The difficulty with this site is that it is greasy and charged at once. The target, a YciI family protein from Amycolatopsis (possibly one domain of it), offers a mostly helical surface. Small nonpolar side chains, many of them alanines, give a binder little to grip, and basic and acidic residues surround them. A binder has to cover the nonpolar part without leaving charges badly matched.

Target sequence: MFIVLIDYTAPVEEVDYLLADHAKWLDRHFGAGEFLAAGRRAPHSGCVIVTRPMPQVKLEAVLAANPIVQRRLAQFRIIEFNATRTAPELRLVNEALVV

Starting binder, an 80-residue minibinder: PSRAQELATRLREEFVKQAKAGRIAEAVDLLEFMPTFAKEYGETHESLGFDVKGDVDYILKKSPKAKTLYLAAKARHENQ

In the starting model, two binder helices did the work. On helix 1, Arg10 paired with target Glu60 and lay against Val57, while Leu11 covered Val57 and Ala61, and Glu14 touched Pro55 and Val57. On helix 2, Leu30 met Pro55 and Lys58, Phe33 covered Lys58, Ala61 and Val62, and Phe37 sat on Ala61. Further along, Glu40 paired with Arg28 and touched Ala65, and Tyr41 reached Ala64 and Ala65.

Everything below, structures and outcomes alike, comes from a computational model; it is plausible, but nobody has tested it at the bench.

### Variant 1: S47K

This change put a long, positively charged side chain near the end of binder helix 2. Ser47 had no steady contact with the target.

The variant ranked about level with the starting design, which stayed the working design. Lys47 found no steady partner either. Binder Glu40 gained a hydrogen bond to target His29, but that did not shift the ranking.

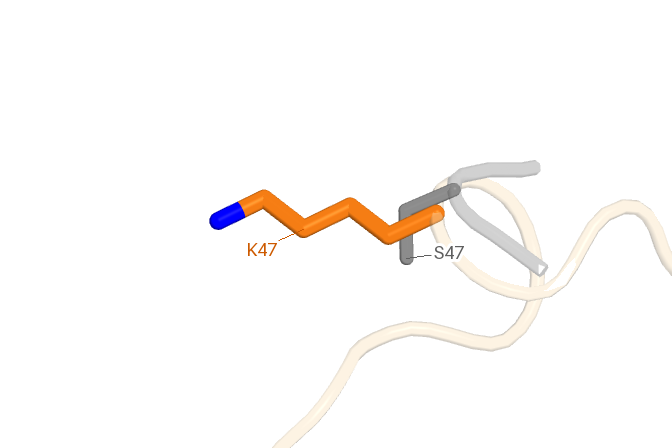
Close-up of S47K, with the old side chain in gray and the new one in orange; no target residue (blue) is close enough to be drawn. Throughout, dashed lines are the polar contacts of just the one model drawn; only those that persist from model to model count as bonds in the text.

### Variant 2: R3W + L7K

Both changes fell on binder helix 1. Arg3 lightly brushed target Ala64 and Phe76, and Leu7 made similarly faint contact with Glu60, Ala61 and Ala64.

The pair ranked worse, so neither change was kept. The model did not place the altered binder reliably, so no new contacts can be read. One possible reason is that L7K put a charge beside two alanines, but the changes were not separated.

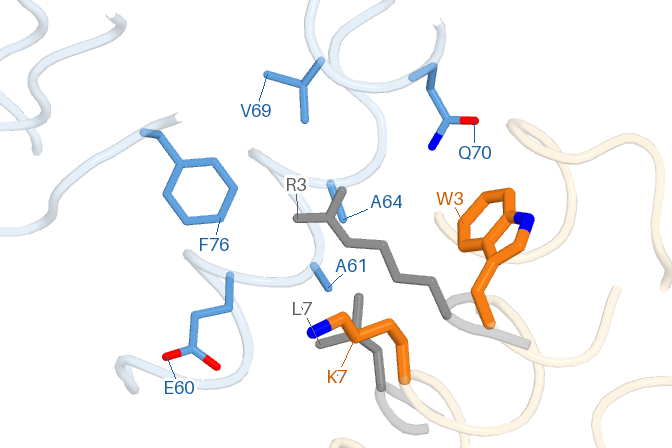
Close-up of R3W and L7K, with target residues Glu60, Ala61, Ala64, Val69, Gln70 and Phe76.

### Variant 3: F15I + S47K + F50L + K53D

Phe15 is on helix 1, Ser47 on helix 2, Phe50 in the loop that follows and Lys53 on helix 3. None of the four had steady contact with the target.

This variant came out ahead in the prediction and became the working design, carrying all four changes. The new side chains made no steady contacts themselves. Elsewhere, Leu7 now rested on target Glu60 and Glu40 bonded to His29, while Glu40 lost Ala65 and the Tyr41 side chain lost its hydrogen bond to the Ala64 backbone. That mixed exchange doesn't explain the gain. S47K had made no difference alone, so the benefit probably needed the other changes.

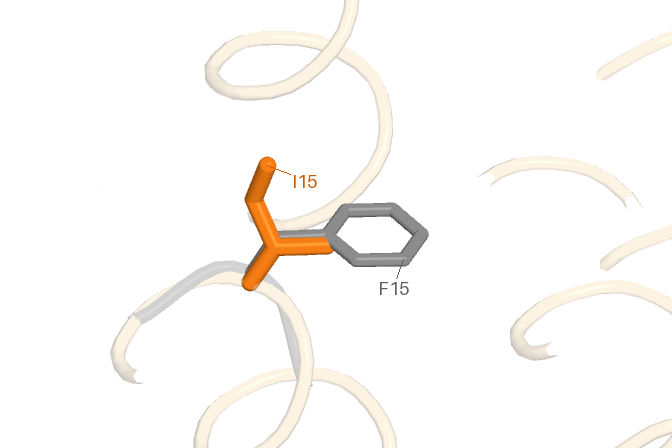
Close-up of F15I; no target residue is close enough to be drawn.

### Variant 4: T36D

Thr36, on binder helix 2, had no steady contact with the target. The change swapped a neutral polar side chain for an acidic one.

Computed binding went up, and T36D joined the working design. Asp36 still touched nothing on the target. Glu40 picked up contacts with Trp25 and Ala65, while binder Asp29 lost its salt bridge to Lys58. Those shifts pull in different directions, so the reason remains open.

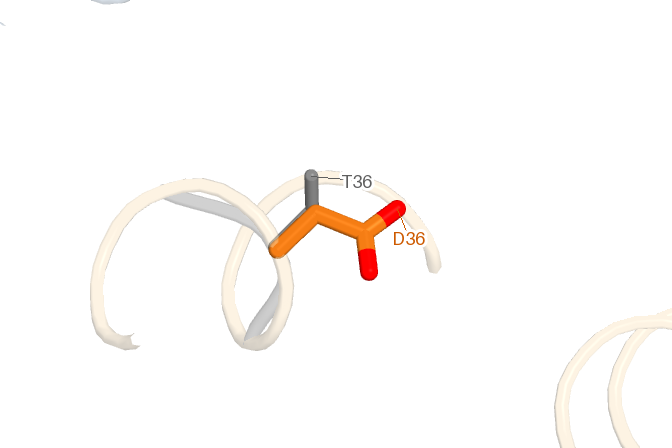
Close-up of T36D; no target residue is close enough to be drawn.

### Variant 5: L7Y + F33Y

Leu7 rested on target Glu60. Phe33, in the middle of the helix 2 contact surface, covered Lys58, Ala61 and Val62. Both became tyrosine, which at position 33 simply adds a hydroxyl to the ring.

The variant ranked far worse and was dropped. The model gave no dependable placement, so the fate of the old contacts is unknown. A polar hydroxyl facing Ala61 and Val62 may have been costly, though L7Y could equally be responsible.

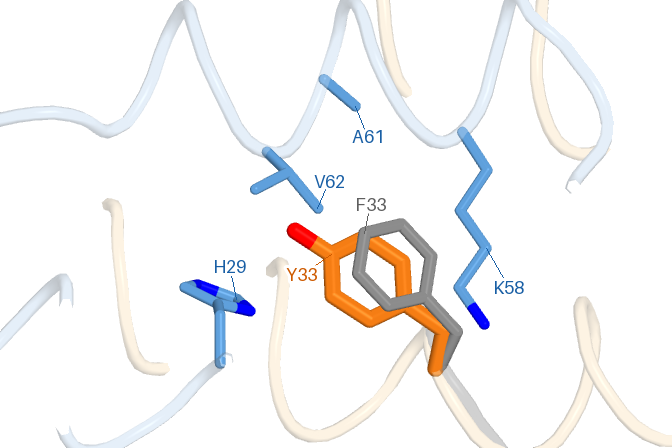
Close-up of F33Y, with target residues His29, Lys58, Ala61 and Val62.

### Variant 6: R3V + R10S + E40Y + Y41T

Arg3 only grazed Ala64, Val69 and Phe76. Arg10 lay on Val57 and paired with Glu60. Glu40 had the richest set of contacts: a salt bridge to Arg28, a hydrogen bond to His29, and packing against both of them, Trp25 and Ala65. Tyr41 covered Ala64, Ala65 and Gln70.

Predicted binding was much weaker, and the working design stood. Again the pose was too uncertain to yield contacts. The likeliest reason is that R10S and E40Y removed the charges that had faced Glu60 and Arg28, but four changes at once leave the blame shared.

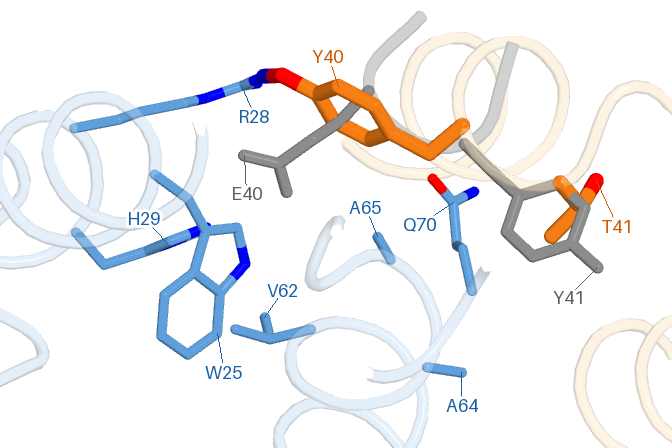
Close-up of E40Y and Y41T, with target residues Trp25, Arg28, His29, Val62, Ala64, Ala65 and Gln70.

### Variant 7: K20E + H45G + K62M + L69E

Lys20 is on helix 1, His45 on helix 2, and Lys62 and Leu69 on helix 3. None of them steadily touched the target.

The variant is predicted to bind more tightly, and all four changes were carried forward. No target contacts were gained or lost, at these positions or elsewhere. The cause may lie within the binder itself, but the contacts can't show it.

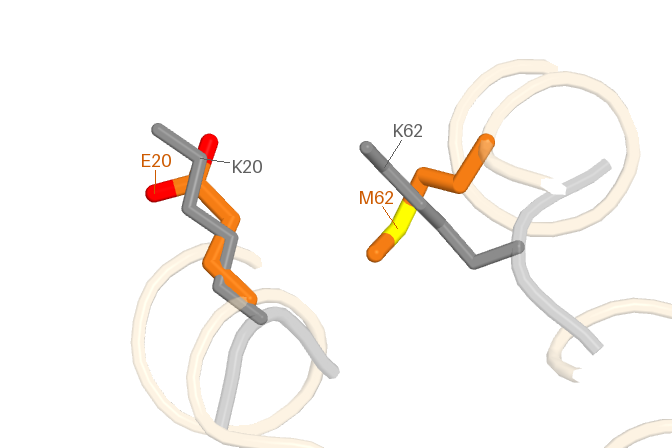
Close-up of K20E and K62M; no target residue is close enough to be drawn.

### Variant 8: R10E + F37G

Arg10 still paired with target Glu60 and lay on Val57, and Phe37 sat on Ala61. The first change reversed a charge; the second removed a whole aromatic side chain.

This combination is expected to hurt binding badly, and it was set aside. No trustworthy pose emerged. R10E would set acid against acid at Glu60, a probable contributor, though the loss of Phe37 could matter as much.

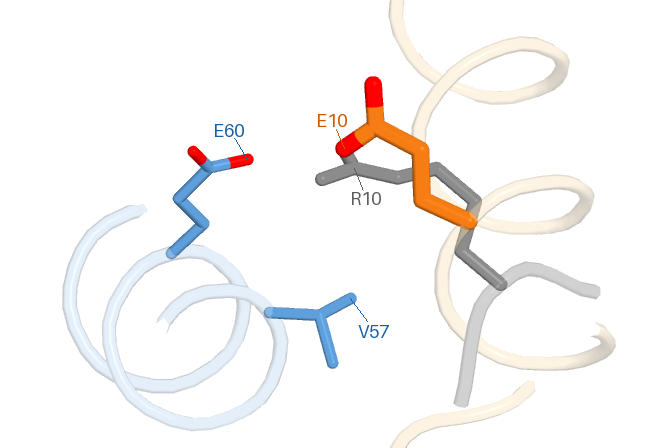
Close-up of R10E, with target residues Val57 and Glu60.

### Variant 9: G54A

Gly54, on binder helix 3, had no steady contact with the target. The change added a single methyl group.

The prediction barely moved, and the working design was kept. Ala54 touched nothing on the target, which fits the flat result.

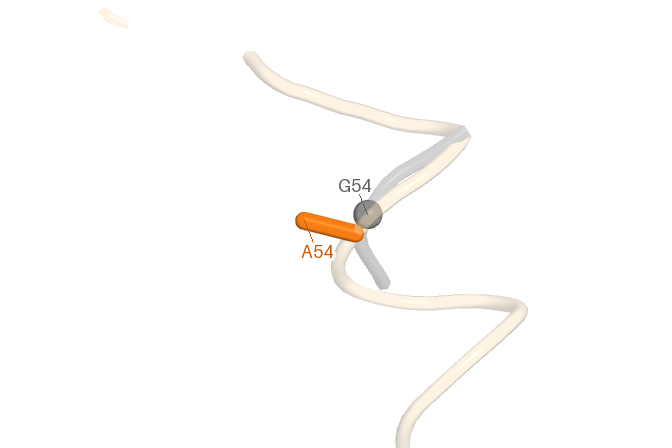
Close-up of G54A; no target residue is close enough to be drawn.

### Variant 10: F37L

Here Phe37 was changed alone. Its ring rested on target Ala61, and leucine is also nonpolar but smaller and not aromatic.

Computed binding went down sharply, so Phe37 stayed. The new pose could not be trusted. Because this was a lone change, the loss belongs to it: greasiness alone apparently isn't enough here, and the size or shape of the ring seems to count.

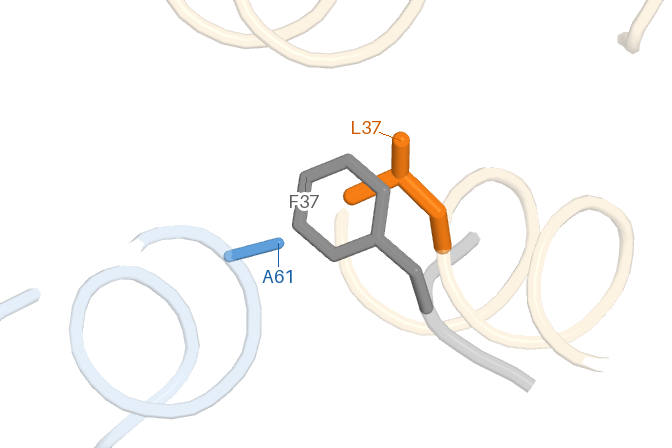
Close-up of F37L, with target residue Ala61.

### Variant 11: L7F + R10K + F37W + E40Q

Leu7 rested on Glu60, Arg10 paired with Glu60 and covered Val57, and Phe37 sat on Ala61. Glu40 held Arg28 by a salt bridge and His29 by a hydrogen bond, and also touched Ala65.

The variant came out far behind in the prediction, and none of it was kept. This time the contacts were readable. Phe7 covered Glu60, Ala61 and Ala64, and Trp37 kept Ala61 while its side chain bonded to that residue's backbone. But Lys10 kept only Val57, and Gln40 kept Arg28 and Ala65 without the salt bridge or the His29 bond, though its backbone bonded to Gln70. Losing both salt bridges is the most likely reason; the added aromatic surface evidently didn't compensate.

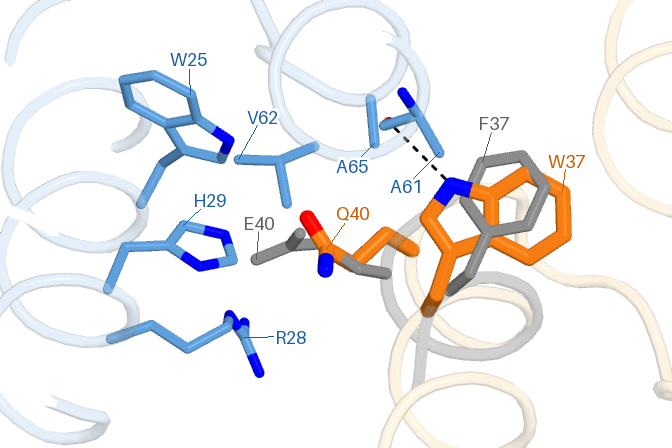
Close-up of F37W and E40Q, with target residues Trp25, Arg28, His29, Ala61, Val62 and Ala65.

### Variant 12: P64A

Pro64, on binder helix 3, had no steady contact with the target. Alanine is smaller and lacks proline's rigid ring.

The variant ranked about even with the working design, which was left unchanged. Ala64 of the binder made no steady target contact, and nothing shifted elsewhere.

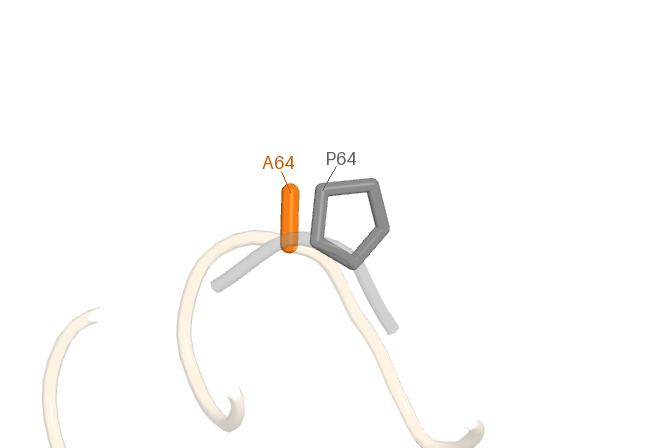
Close-up of P64A; no target residue is close enough to be drawn.

### Variant 13: R3Y + K65E

In the working design, neither Arg3 on helix 1 nor Lys65 on helix 3 held a steady contact with the target.

The pair ranked better and became part of the working design. Tyr3 formed a hydrogen bond to target Glu60 and settled against Ala64, while Glu65 touched nothing. Tyrosine can offer both a polar group and a ring, which suits this mixed spot, so R3Y probably helped. K65E's share is unknown.

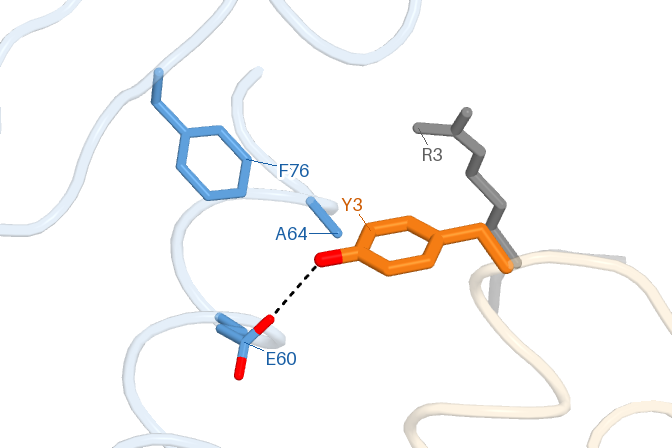
Close-up of R3Y, with target residues Glu60, Ala64 and Phe76.

### Variant 14: L7E + L11A + Q18K + E40Q

Leu7 rested on Glu60, Leu11 on Val57, and Gln18 only skimmed Pro55. Glu40 still had its salt bridge to Arg28, its hydrogen bond to His29 and its contact with Ala65.

Predicted binding fell steeply, and the working design was retained. The model offered no reliable pose. L7E would place a negative charge near Glu60, a plausible problem, but the set also trimmed Leu11 and neutralized Glu40.

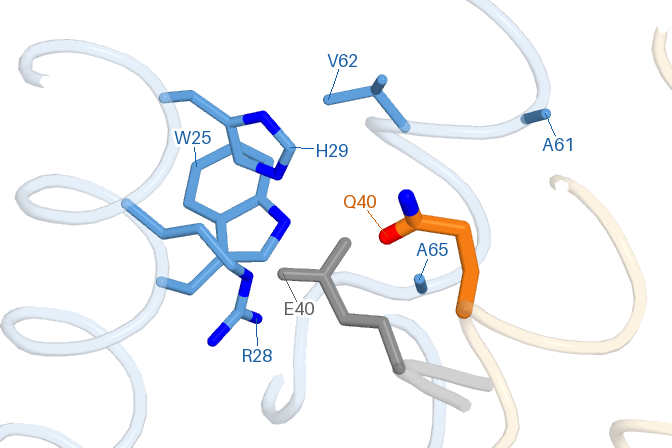
Close-up of E40Q, with target residues Trp25, Arg28, His29, Ala61, Val62 and Ala65.

### Variant 15: P64A

The same change as in variant 12 was made again, now on a binder carrying Tyr3 and Glu65. Pro64 still had no steady target contact.

This time it ranked better and was adopted. Ala64 of the binder remained clear of the target, but Tyr3 gained Phe76, Leu7 gained Ala61 and Thr44 gained Pro67, while Glu14 lost Pro55. The added nonpolar contacts may account for the gain. Since P64A had been neutral before, its value seems to depend on the background and deserves some caution.

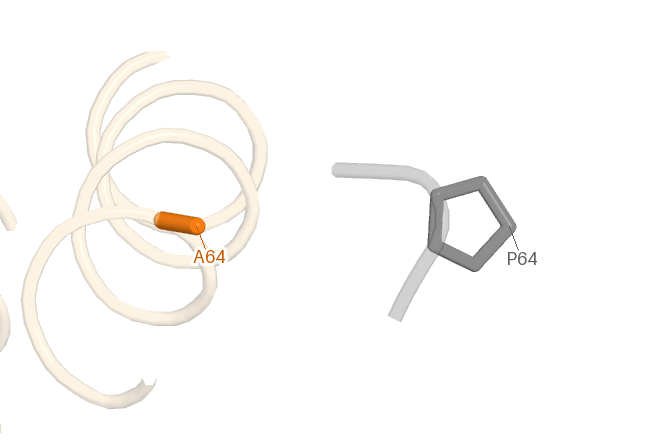
Close-up of P64A, with the old binder laid onto the new pose; no target residue is close enough to be drawn.

### Variant 16: Q18I

Gln18, on binder helix 1, made only slight contact with target Pro55. Isoleucine is nonpolar and branched.

The change made no real difference to the ranking, and it was not adopted. Ile18 lost even that slight contact, so greasiness alone bought nothing here.

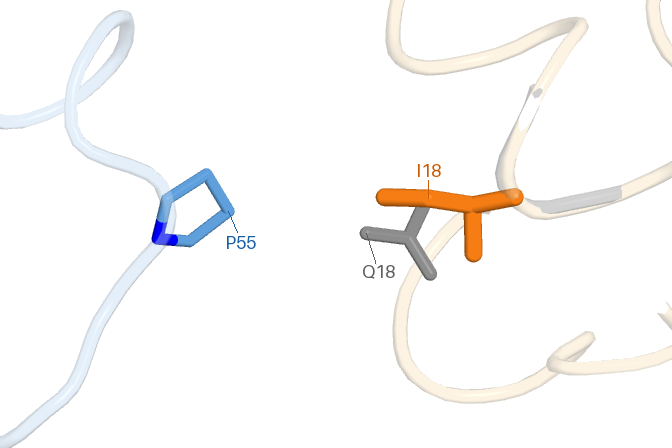
Close-up of Q18I, with target residue Pro55.

### Where the design ended up

The best design overall was variant 15, predicted to be far better than the starting binder.

Final binder: PSYAQELATRLREEIVKQAEAGRIAEAVDLLEFMPDFAKEYGETGEKLGLDVDGDVDYILKMSAEAKTEYLAAKARHENQ

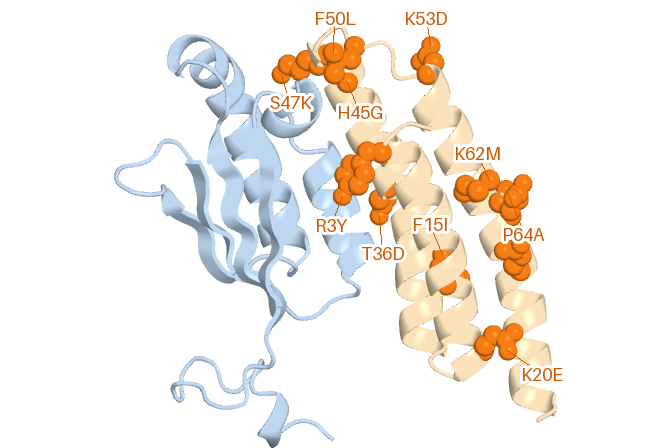
The whole final complex, with the target in pale blue, the binder in pale orange and the side chains that differ from the start as orange spheres.

### What this target wants from a binder

The predictions favor a nonpolar core framed by matched charges. Phe37 over target Ala61 is the clearest case: leucine alone was heavily penalized, and the sets containing glycine or tryptophan also did badly. Phe33, over Lys58, Ala61 and Val62, is best left as phenylalanine, though tyrosine was tried only alongside L7Y. Leucine is favored at 7 and 11, with the same doubt: every replacement there came in a losing combination.

For charge, keep Arg10 facing Glu60 and Glu40 facing Arg28 and His29. Sets that removed or reversed these charges ranked far worse, and even the milder R10K and E40Q appeared only in poor combinations. Tyr41, against Ala64, Ala65 and Gln70, is also worth keeping, though its one replacement was never isolated.

Position 3 seems to want a side chain both aromatic and polar: tyrosine reached Glu60, Ala64 and Phe76, while the sets with tryptophan or valine lost ground. Away from the interface, several groups of changes helped for reasons the contacts don't reveal, so they are worth exploring but not worth turning into rules. Above all, avoid placing acid against Glu60, neutralizing the paired charges, or shrinking the ring over Ala61.